# Nanobody replacements against a STAS domain-containing protein

The target is a STAS domain-containing protein from Bacillales, and the sequence used here may be one domain of it. The site is a mostly helical surface, together with a short stretch of strand at the N-terminus.

Target sequence: MGSFNFNVNSEEKIFDVKVEGSFSEGDAVSFINQYNKHTASFNPTEYIIDLDCTDLKVSDNDVLPMLEQCYKMYKESGFSKVIFKIKQNTILKMQLGRIARSTGLSNYEIIEV

Starting nanobody (VHH): QVQLQESGGGLVQPGGSLRLSCAASGFTFSNFVMSWVRQAPGEGREWVSFILSNGSLTYYADSVKGRFTIARDNVKNTLYLLMDSLKSDDTAVYYCAKNGDDENNDHFFYWGQGTQVTVSS

Co-folded model of the target and the binder:
Amino acid sequence: MGSFNFNVNSEEKIFDVKVEGSFSEGDAVSFINQYNKHTASFNPTEYIIDLDCTDLKVSDNDVLPMLEQCYKMYKESGFSKVIFKIKQNTILKMQLGRIARSTGLSNYEIIEV
Amino acid sequence: QVQLQESGGGLVQPGGSLRLSCAASGFTFSNFVMSWVRQAPGEGREWVSFILSNGSLTYYADSVKGRFTIARDNVKNTLYLLMDSLKSDDTAVYYCAKNGDDENNDHFFYWGQGTQVTVSS
């Protein structure tokens, strides 16, 4: 089961997002609905989004299309920077970069921790 | 109270087409991601497609990609699924789904009663 947490840090202008576990489509829909609710409360163009994916379990078949939707969502919101934190994983880092290129998200950084 | 009413199912031959509709009421339709979910006999539920609140982005399961099109009309509060090139594996009850709006129950979904799609030669 996938889970997620949001924190709006208005002092630092950071939207903190933690994602964990294995996301189903239902988990992704729930994430998107809550993302929309939180991002309605501030101006994303003034904020960095910091995605902590270090405990996310990735499956090639299920996650990549949902990640593509999330990238488009981050791009449409207009965050000043999109940060992905992952565990060291060369394959995942390459996949995240490829999706950024295909969706046109240009202002991103992938940090291996 | 949330109400979702699916319609447009039926019996169709392989290669045929159907258009499903879901009439929604009791909530601000344009604020929610909407989904189509299906359940074949003896199977678990399978997410078929979802569409973002403003219609800008869509998701499709690999099994239906290229054949099904999800759409929404936020003026009429209606969700659609256009199904082309239907196969016997598409036989299922199709449900319209809305995420719960309770923060303590954000994995909860409201479902309609479903509409039966049967693809048979």

The nanobody starts out lying across the target helix that carries Glu25, Gly26, Val29, Ser30, Ile32 and Asn33, making contact through its CDRs and framework Trp47. Each mutant is made from the running best and compared with it, beginning with this design. All structures and outcomes here are computed rather than measured, and real binding may differ.

## 1. Ser53Tyr

What happens when Ser53 in the binder's CDR2 becomes tyrosine?

Predicted affinity stays about the same, so serine is kept. Serine only grazes target Asn36, whereas the larger tyrosine rests against it, and binder Phe50 gains contact with target Met66. The extra packing brings no clear benefit.

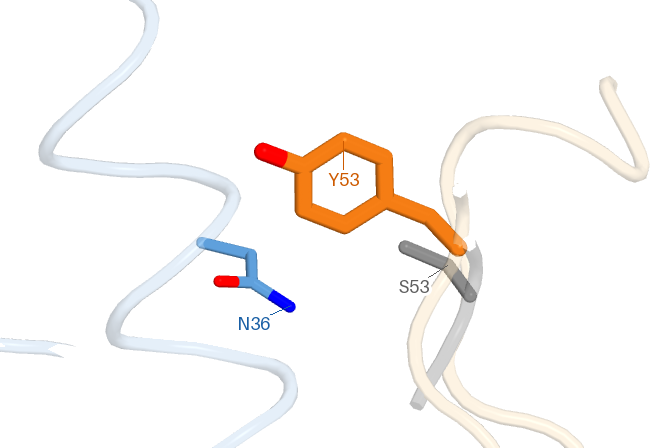
Ser53Tyr beside target Asn36, with the old side chain in gray, the new one in orange and the target in blue. These views use one predicted model apiece and draw its polar contacts as dashes; only those that persist from model to model count as bonds in the text.

## 2. Phe109Gln

How does glutamine fare in place of Phe109 in CDR3?

Predicted affinity decreases sharply. The phenylalanine ring lies against target Gly26 and Val29, while the mutant cannot be placed reliably on the target. Glycine leaves an open patch on a helix that a flat ring can cover, and a flexible, polar glutamine probably covers it poorly.

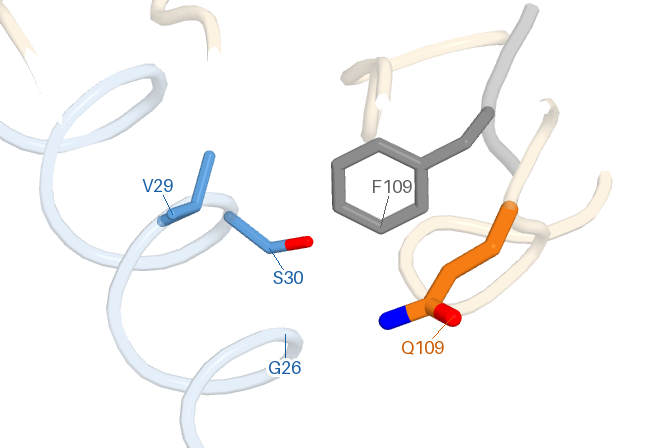
Phe109Gln with target Gly26, Val29 and Ser30.

## 3. Phe109Asp

What does aspartate do at the same binder position?

Phe109Asp is predicted to impair binding severely. No dependable arrangement emerges to replace the ring's packing against target Gly26 and Val29. Aspartate is short and its charge is costly to bury, which likely makes it a poor match for this nonpolar patch. Phe109 stays.

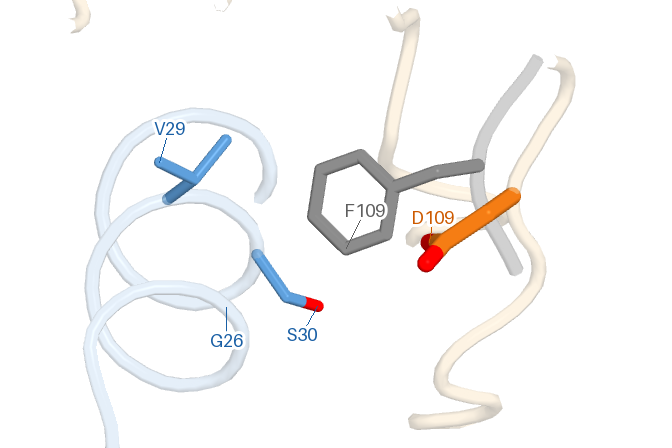
Phe109Asp with target Gly26, Val29 and Ser30.

## 4. Ser35Leu

What follows from replacing Ser35 in CDR1 with leucine?

The replacement is predicted to diminish binding and is dropped. Serine makes only glancing contact with target Val29, and the mutant's position on the target is uncertain. There may be too little room for leucine, though the contacts do not establish this.

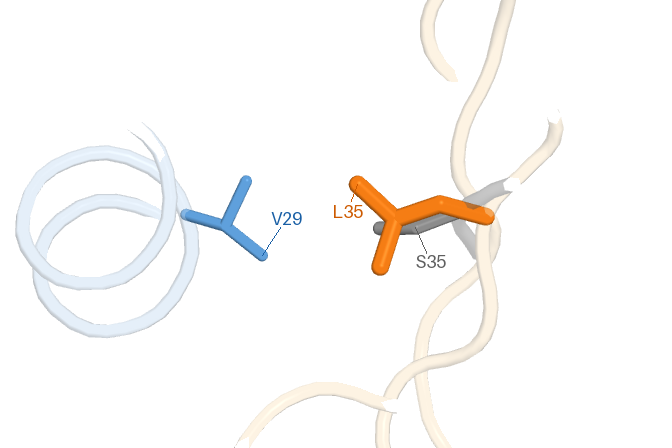
Ser35Leu near target Val29.

## 5. Tyr59Arg

How does the binder respond to Tyr59Arg in CDR2?

Predicted affinity is essentially unchanged, and the running best stands. Tyrosine hydrogen-bonds to target Glu25 and packs against Glu25, Pro65 and Met66. The mutant docks differently, with arginine lying against target Ile14 and forming salt bridges to target Asp16 and Asp50. The tie therefore does not show that arginine can do tyrosine's job in the original arrangement.

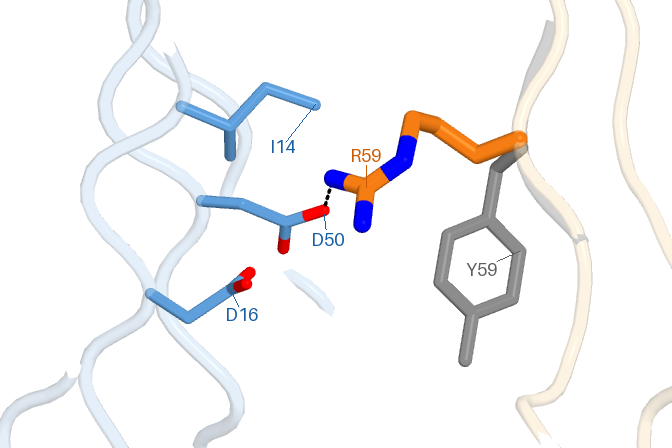
Tyr59Arg with target Ile14, Asp16 and Asp50, the old binder superimposed on the new pose.

## 6. Glu103Gln

What is the effect of Glu103Gln, which removes a negative charge from CDR3?

It is predicted to leave binding much as it was, and is not carried forward. Glutamate just brushes target Gln34, while glutamine forms a backbone hydrogen bond with it, and binder Asn99 gains packing against target Val29. The charge at this position seems to matter little.

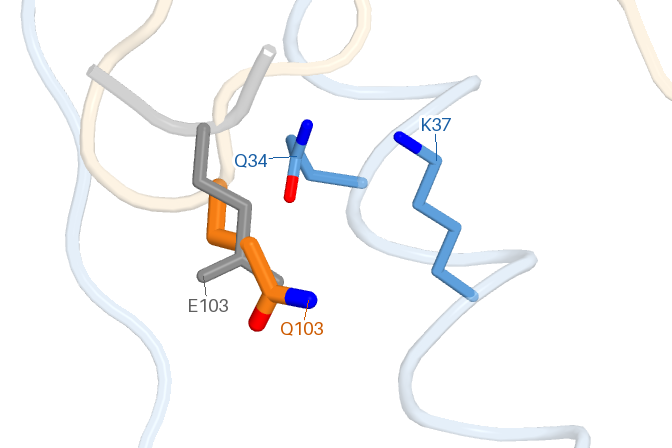
Glu103Gln with target Gln34 and Lys37.

## 7. Tyr59Leu

What happens with leucine in place of binder Tyr59?

Predicted affinity decreases greatly, so tyrosine remains. The mutant has no well-defined placement. Leucine lacks both a hydroxyl to offer target Glu25 and a broad ring to lay against target Pro65 and Met66. Nor can it form the salt bridges that arginine makes elsewhere, which may explain their different outcomes.

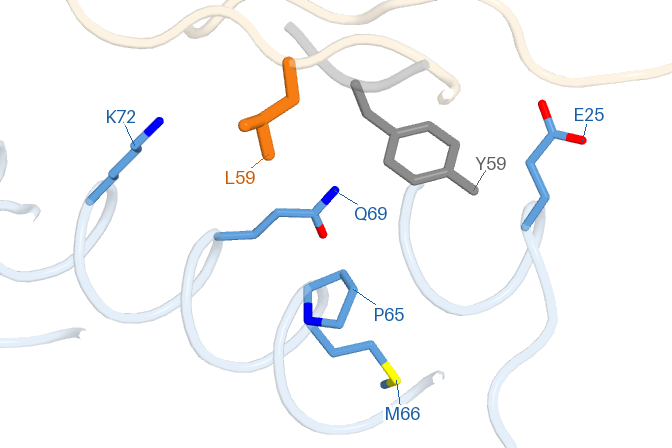
Tyr59Leu with target Glu25, Pro65, Met66, Gln69 and Lys72.

## 8. Leu57Gln

How does exchanging Leu57 in CDR2 for glutamine affect the design?

It is predicted to diminish binding strongly and is set aside. Leucine sits against target Gln69 and Lys72, while the glutamine mutant yields no trustworthy complex. Both target residues have hydrocarbon stems beneath their polar tips, so this surface may prefer a hydrophobic partner.

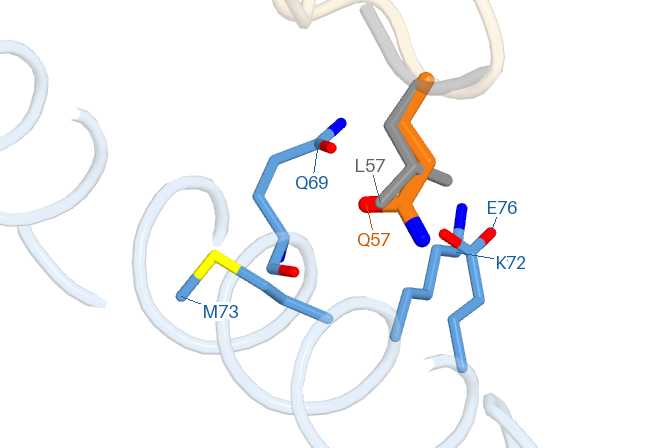
Leu57Gln overlaid on the earlier design's pose, with target Gln69, Lys72, Met73 and Glu76.

## 9. Phe50Leu

What comes of replacing Phe50 in CDR2 with leucine?

Predicted affinity decreases steeply, and the starting design remains the running best. Phenylalanine covers target Val29 and Ile32, a hydrophobic pair one helical turn apart. With leucine, the docking becomes uncertain. Being hydrophobic appears insufficient here, and the reach and breadth of a ring probably matter.

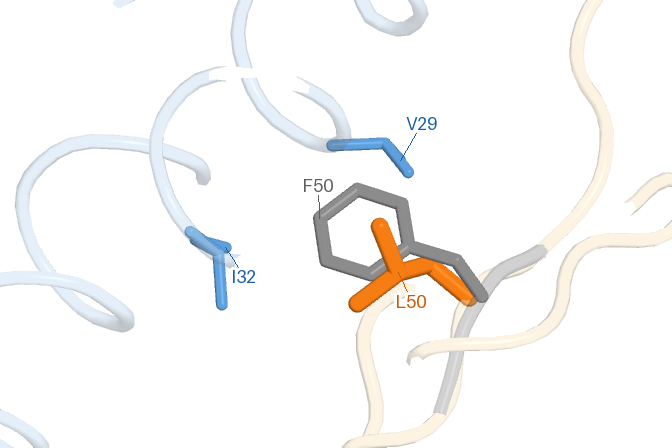
Phe50Leu overlaid on the earlier design's pose, with target Val29 and Ile32.

## 10. Asp106Pro

What does proline do in place of Asp106 in CDR3?

It is predicted to improve binding, and this mutant becomes the running best. Proline retains aspartate's backbone hydrogen bond to target Ser30 and adds packing against target Phe4. Its nonpolar ring plausibly suits that aromatic neighbor better than a carboxylate does, and it may also steady the loop.

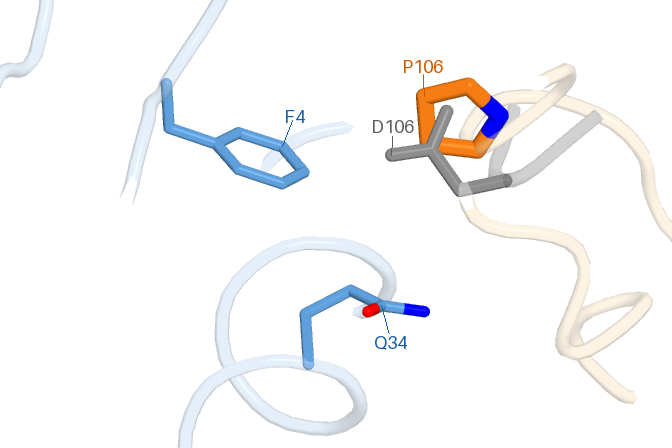
Asp106Pro with target Phe4 and Gln34.

## 11. Phe109Tyr

How does Phe109Tyr, which adds a hydroxyl in CDR3, turn out?

Predicted affinity holds roughly level, so phenylalanine is retained. Tyrosine preserves the packing against target Gly26 and Val29 and hydrogen-bonds to the backbone of target Gly26 and Ser30, while binder Trp47 loses contact with target Val29. Set beside the glutamine and aspartate mutants, this suggests that the aromatic ring is the important feature.

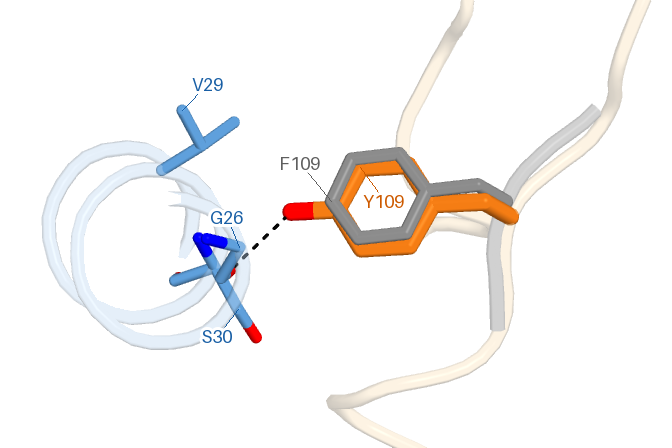
Phe109Tyr with target Gly26, Val29 and Ser30.

## 12. Val33His

What happens when Val33 in CDR1 becomes histidine?

The replacement is predicted to impair binding heavily and is discarded. Valine nestles among target Val29, Ile32 and Asn33 and makes a backbone hydrogen bond with that asparagine. The histidine mutant finds no reliable fit, perhaps because its larger, more polar ring cannot sit so close to the helix.

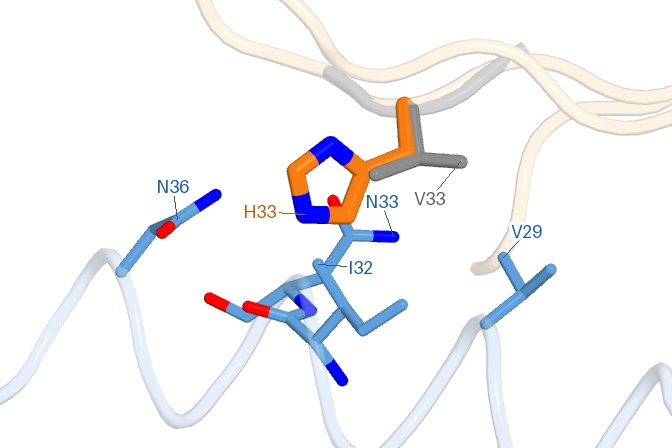
Val33His overlaid on the earlier design's pose, with target Val29, Ile32, Asn33 and Asn36.

## 13. Leu52Asn

How does asparagine fare in place of Leu52 in CDR2?

Predicted affinity increases, and Leu52Asn joins Asp106Pro in the running best. Leucine's packing against target Ile32 gives way to a hydrogen bond with target Asn36, and binder Leu57 gains contact with target Met73. Pairing amide with amide may be a good trade because binder Val33 and Phe50 already cover target Ile32.

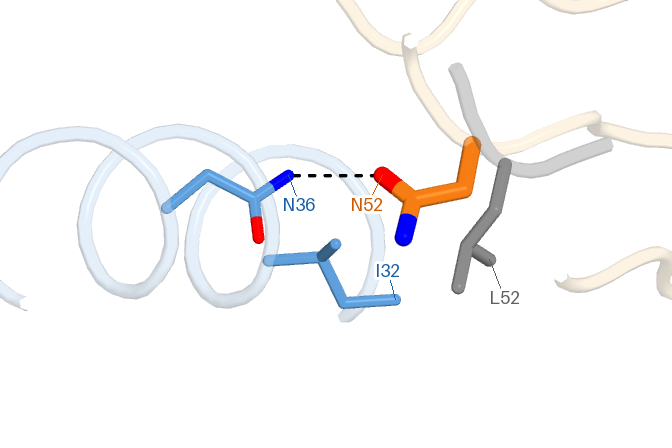
Leu52Asn with target Ile32 and Asn36.

## 14. Asn99Pro

What is the effect of replacing Asn99 in CDR3 with proline?

It is predicted to boost binding and is carried forward in the running best. Asparagine touches and hydrogen-bonds to target Ser30, whereas proline lies against target Val29 and Asn33. Compact nonpolar packing, possibly helped by a stiffer base for the loop, seems to outweigh the lost hydrogen bond.

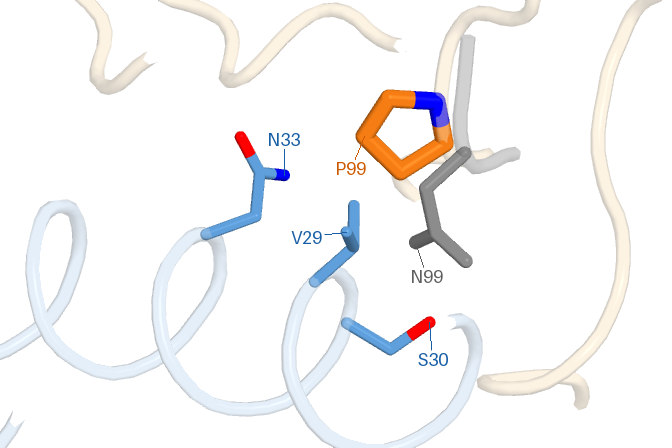
Asn99Pro with target Val29, Ser30 and Asn33.

## 15. Val33Asn

What does asparagine do in place of binder Val33?

Predicted affinity decreases by a wide margin, so valine stays. Where valine fits against target Val29, Ile32 and Asn33, the mutant gives no dependable picture of the contacts. Asparagine is fairly close to valine in size, which points to polarity or shape, beyond bulk alone, as the likely problem.

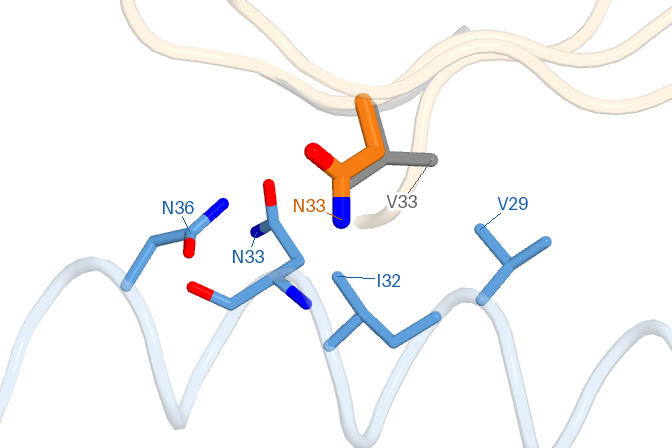
Val33Asn overlaid on the earlier design's pose, with target Val29, Ile32, Asn33 and Asn36.

## 16. Phe50Trp

How does the binder respond to Phe50Trp in CDR2?

Predicted affinity hardly moves, and the running best keeps phenylalanine. Tryptophan still covers target Val29 and Ile32 and also reaches target Gln69. Elsewhere, binder Phe32 gains contact with target Lys37, while binder Pro99 loses contact with target Val29. Given the leucine result, this position appears to need an aromatic ring but to tolerate a larger one.

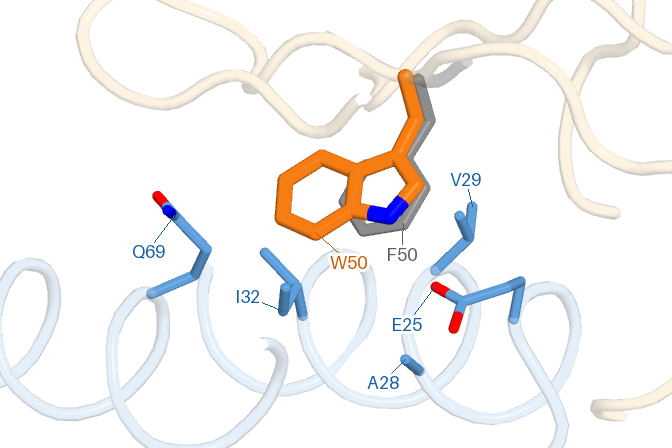
Phe50Trp with target Glu25, Ala28, Val29, Ile32 and Gln69.

## 17. His107Asn

What follows when His107 in CDR3 becomes asparagine?

Binding is predicted to remain about the same, and histidine is kept. Histidine rests against target Met1 and hydrogen-bonds to target Asp27, while asparagine merely skims Asp27. Since they can be lost at no clear cost, histidine's contacts probably contribute little.

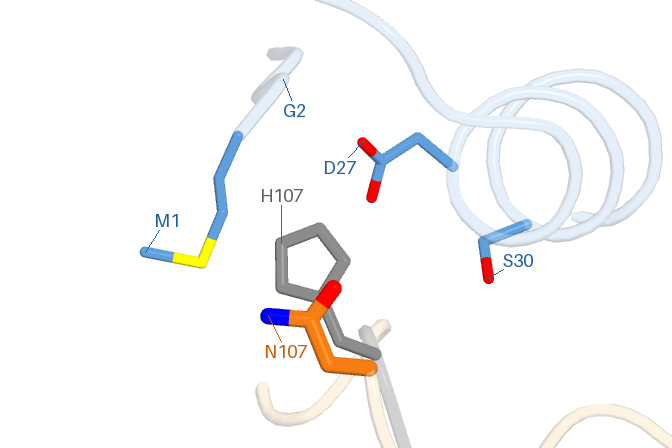
His107Asn with target Met1, Gly2, Asp27 and Ser30.

## 18. Leu57Phe

What comes of putting phenylalanine in place of binder Leu57?

Predicted affinity shows no clear change, so leucine remains. In the running best, leucine leans on target Lys72. Phenylalanine instead meets target Ile32, Gln69 and Met73, and binder Ser56 loses its hydrogen bond to target Glu76. Together with the glutamine result, this suggests that hydrophobic character matters more here than exact shape.

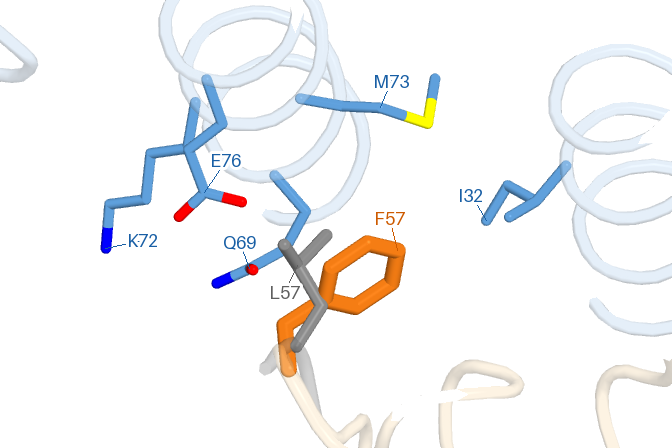
Leu57Phe with target Ile32, Gln69, Lys72, Met73 and Glu76.

## 19. Val33Ser

How does serine fare in place of binder Val33?

It is predicted to diminish binding greatly and is not kept. Valine's packing against target Val29, Ile32 and Asn33, and its backbone hydrogen bond, give way to faint contact with target Ile32, Asn33 and Asn36. Binder Asn52 also loses its hydrogen bond to target Asn36, and binder Pro99 its contact with target Val29. New packing of binder Phe32 against target Lys37 and binder Phe50 against target Met66 does not compensate. Serine is probably too small and polar to fill valine's place.

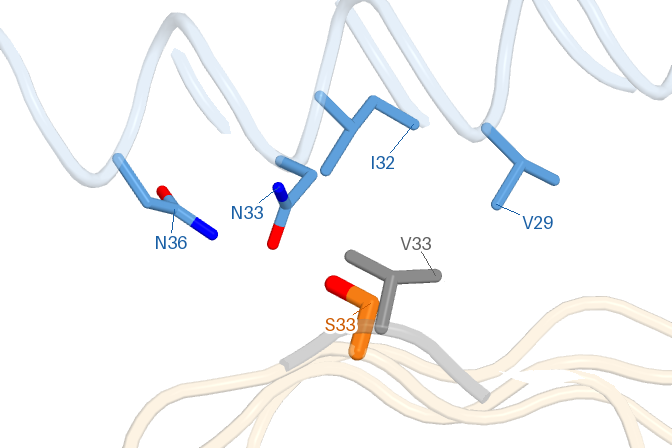
Val33Ser with target Val29, Ile32, Asn33 and Asn36.

## What this target wants from a binder

The best design overall carries Leu52Asn, Asn99Pro and Asp106Pro, which together are predicted to improve binding greatly over the start. Its interface is modelled with confidence.

Final nanobody: QVQLQESGGGLVQPGGSLRLSCAASGFTFSNFVMSWVRQAPGEGREWVSFINSNGSLTYYADSVKGRFTIARDNVKNTLYLLMDSLKSDDTAVYYCAKPGDDENNPHFFYWGQGTQVTVSS

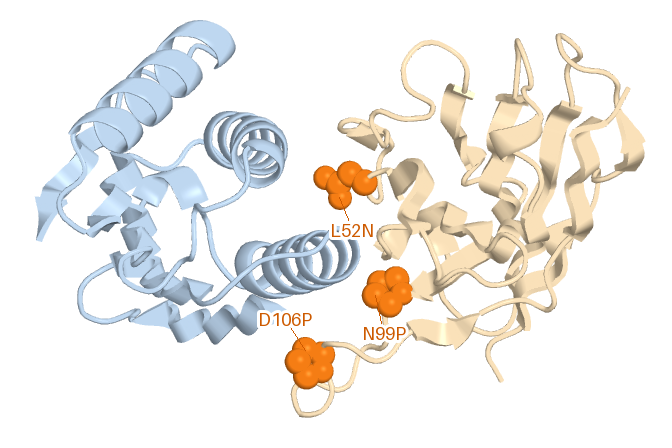
The whole final complex, with the target in pale blue, the binder in pale orange and the side chains that differ from the start as orange spheres.

The predictions favor a binder that covers target Gly26, Val29 and Ile32 with well-fitted nonpolar side chains. On the binder, that means a compact valine at 33 and aromatic rings at 50 (phenylalanine or tryptophan) and 109 (phenylalanine or tyrosine). Beside this core, they favor leucine or phenylalanine at 57 and, for this docking arrangement, tyrosine at 59 facing target Glu25. Framework Trp47 also lies against target Glu25 and Gly26, though no mutant tests it.

Predicted binding benefits further from asparagine at binder position 52, paired with target Asn36, and from prolines at 99 and 106, the first against target Val29 and Asn33 and the second against target Phe4. Binder positions 53, 103 and 107 appear indifferent to the replacements tried, so an added contact is not in itself a gain.

The predictions weigh against polar side chains at binder positions 33 and 57, nonaromatic ones at 50 and 109, and leucine at 35 or 59.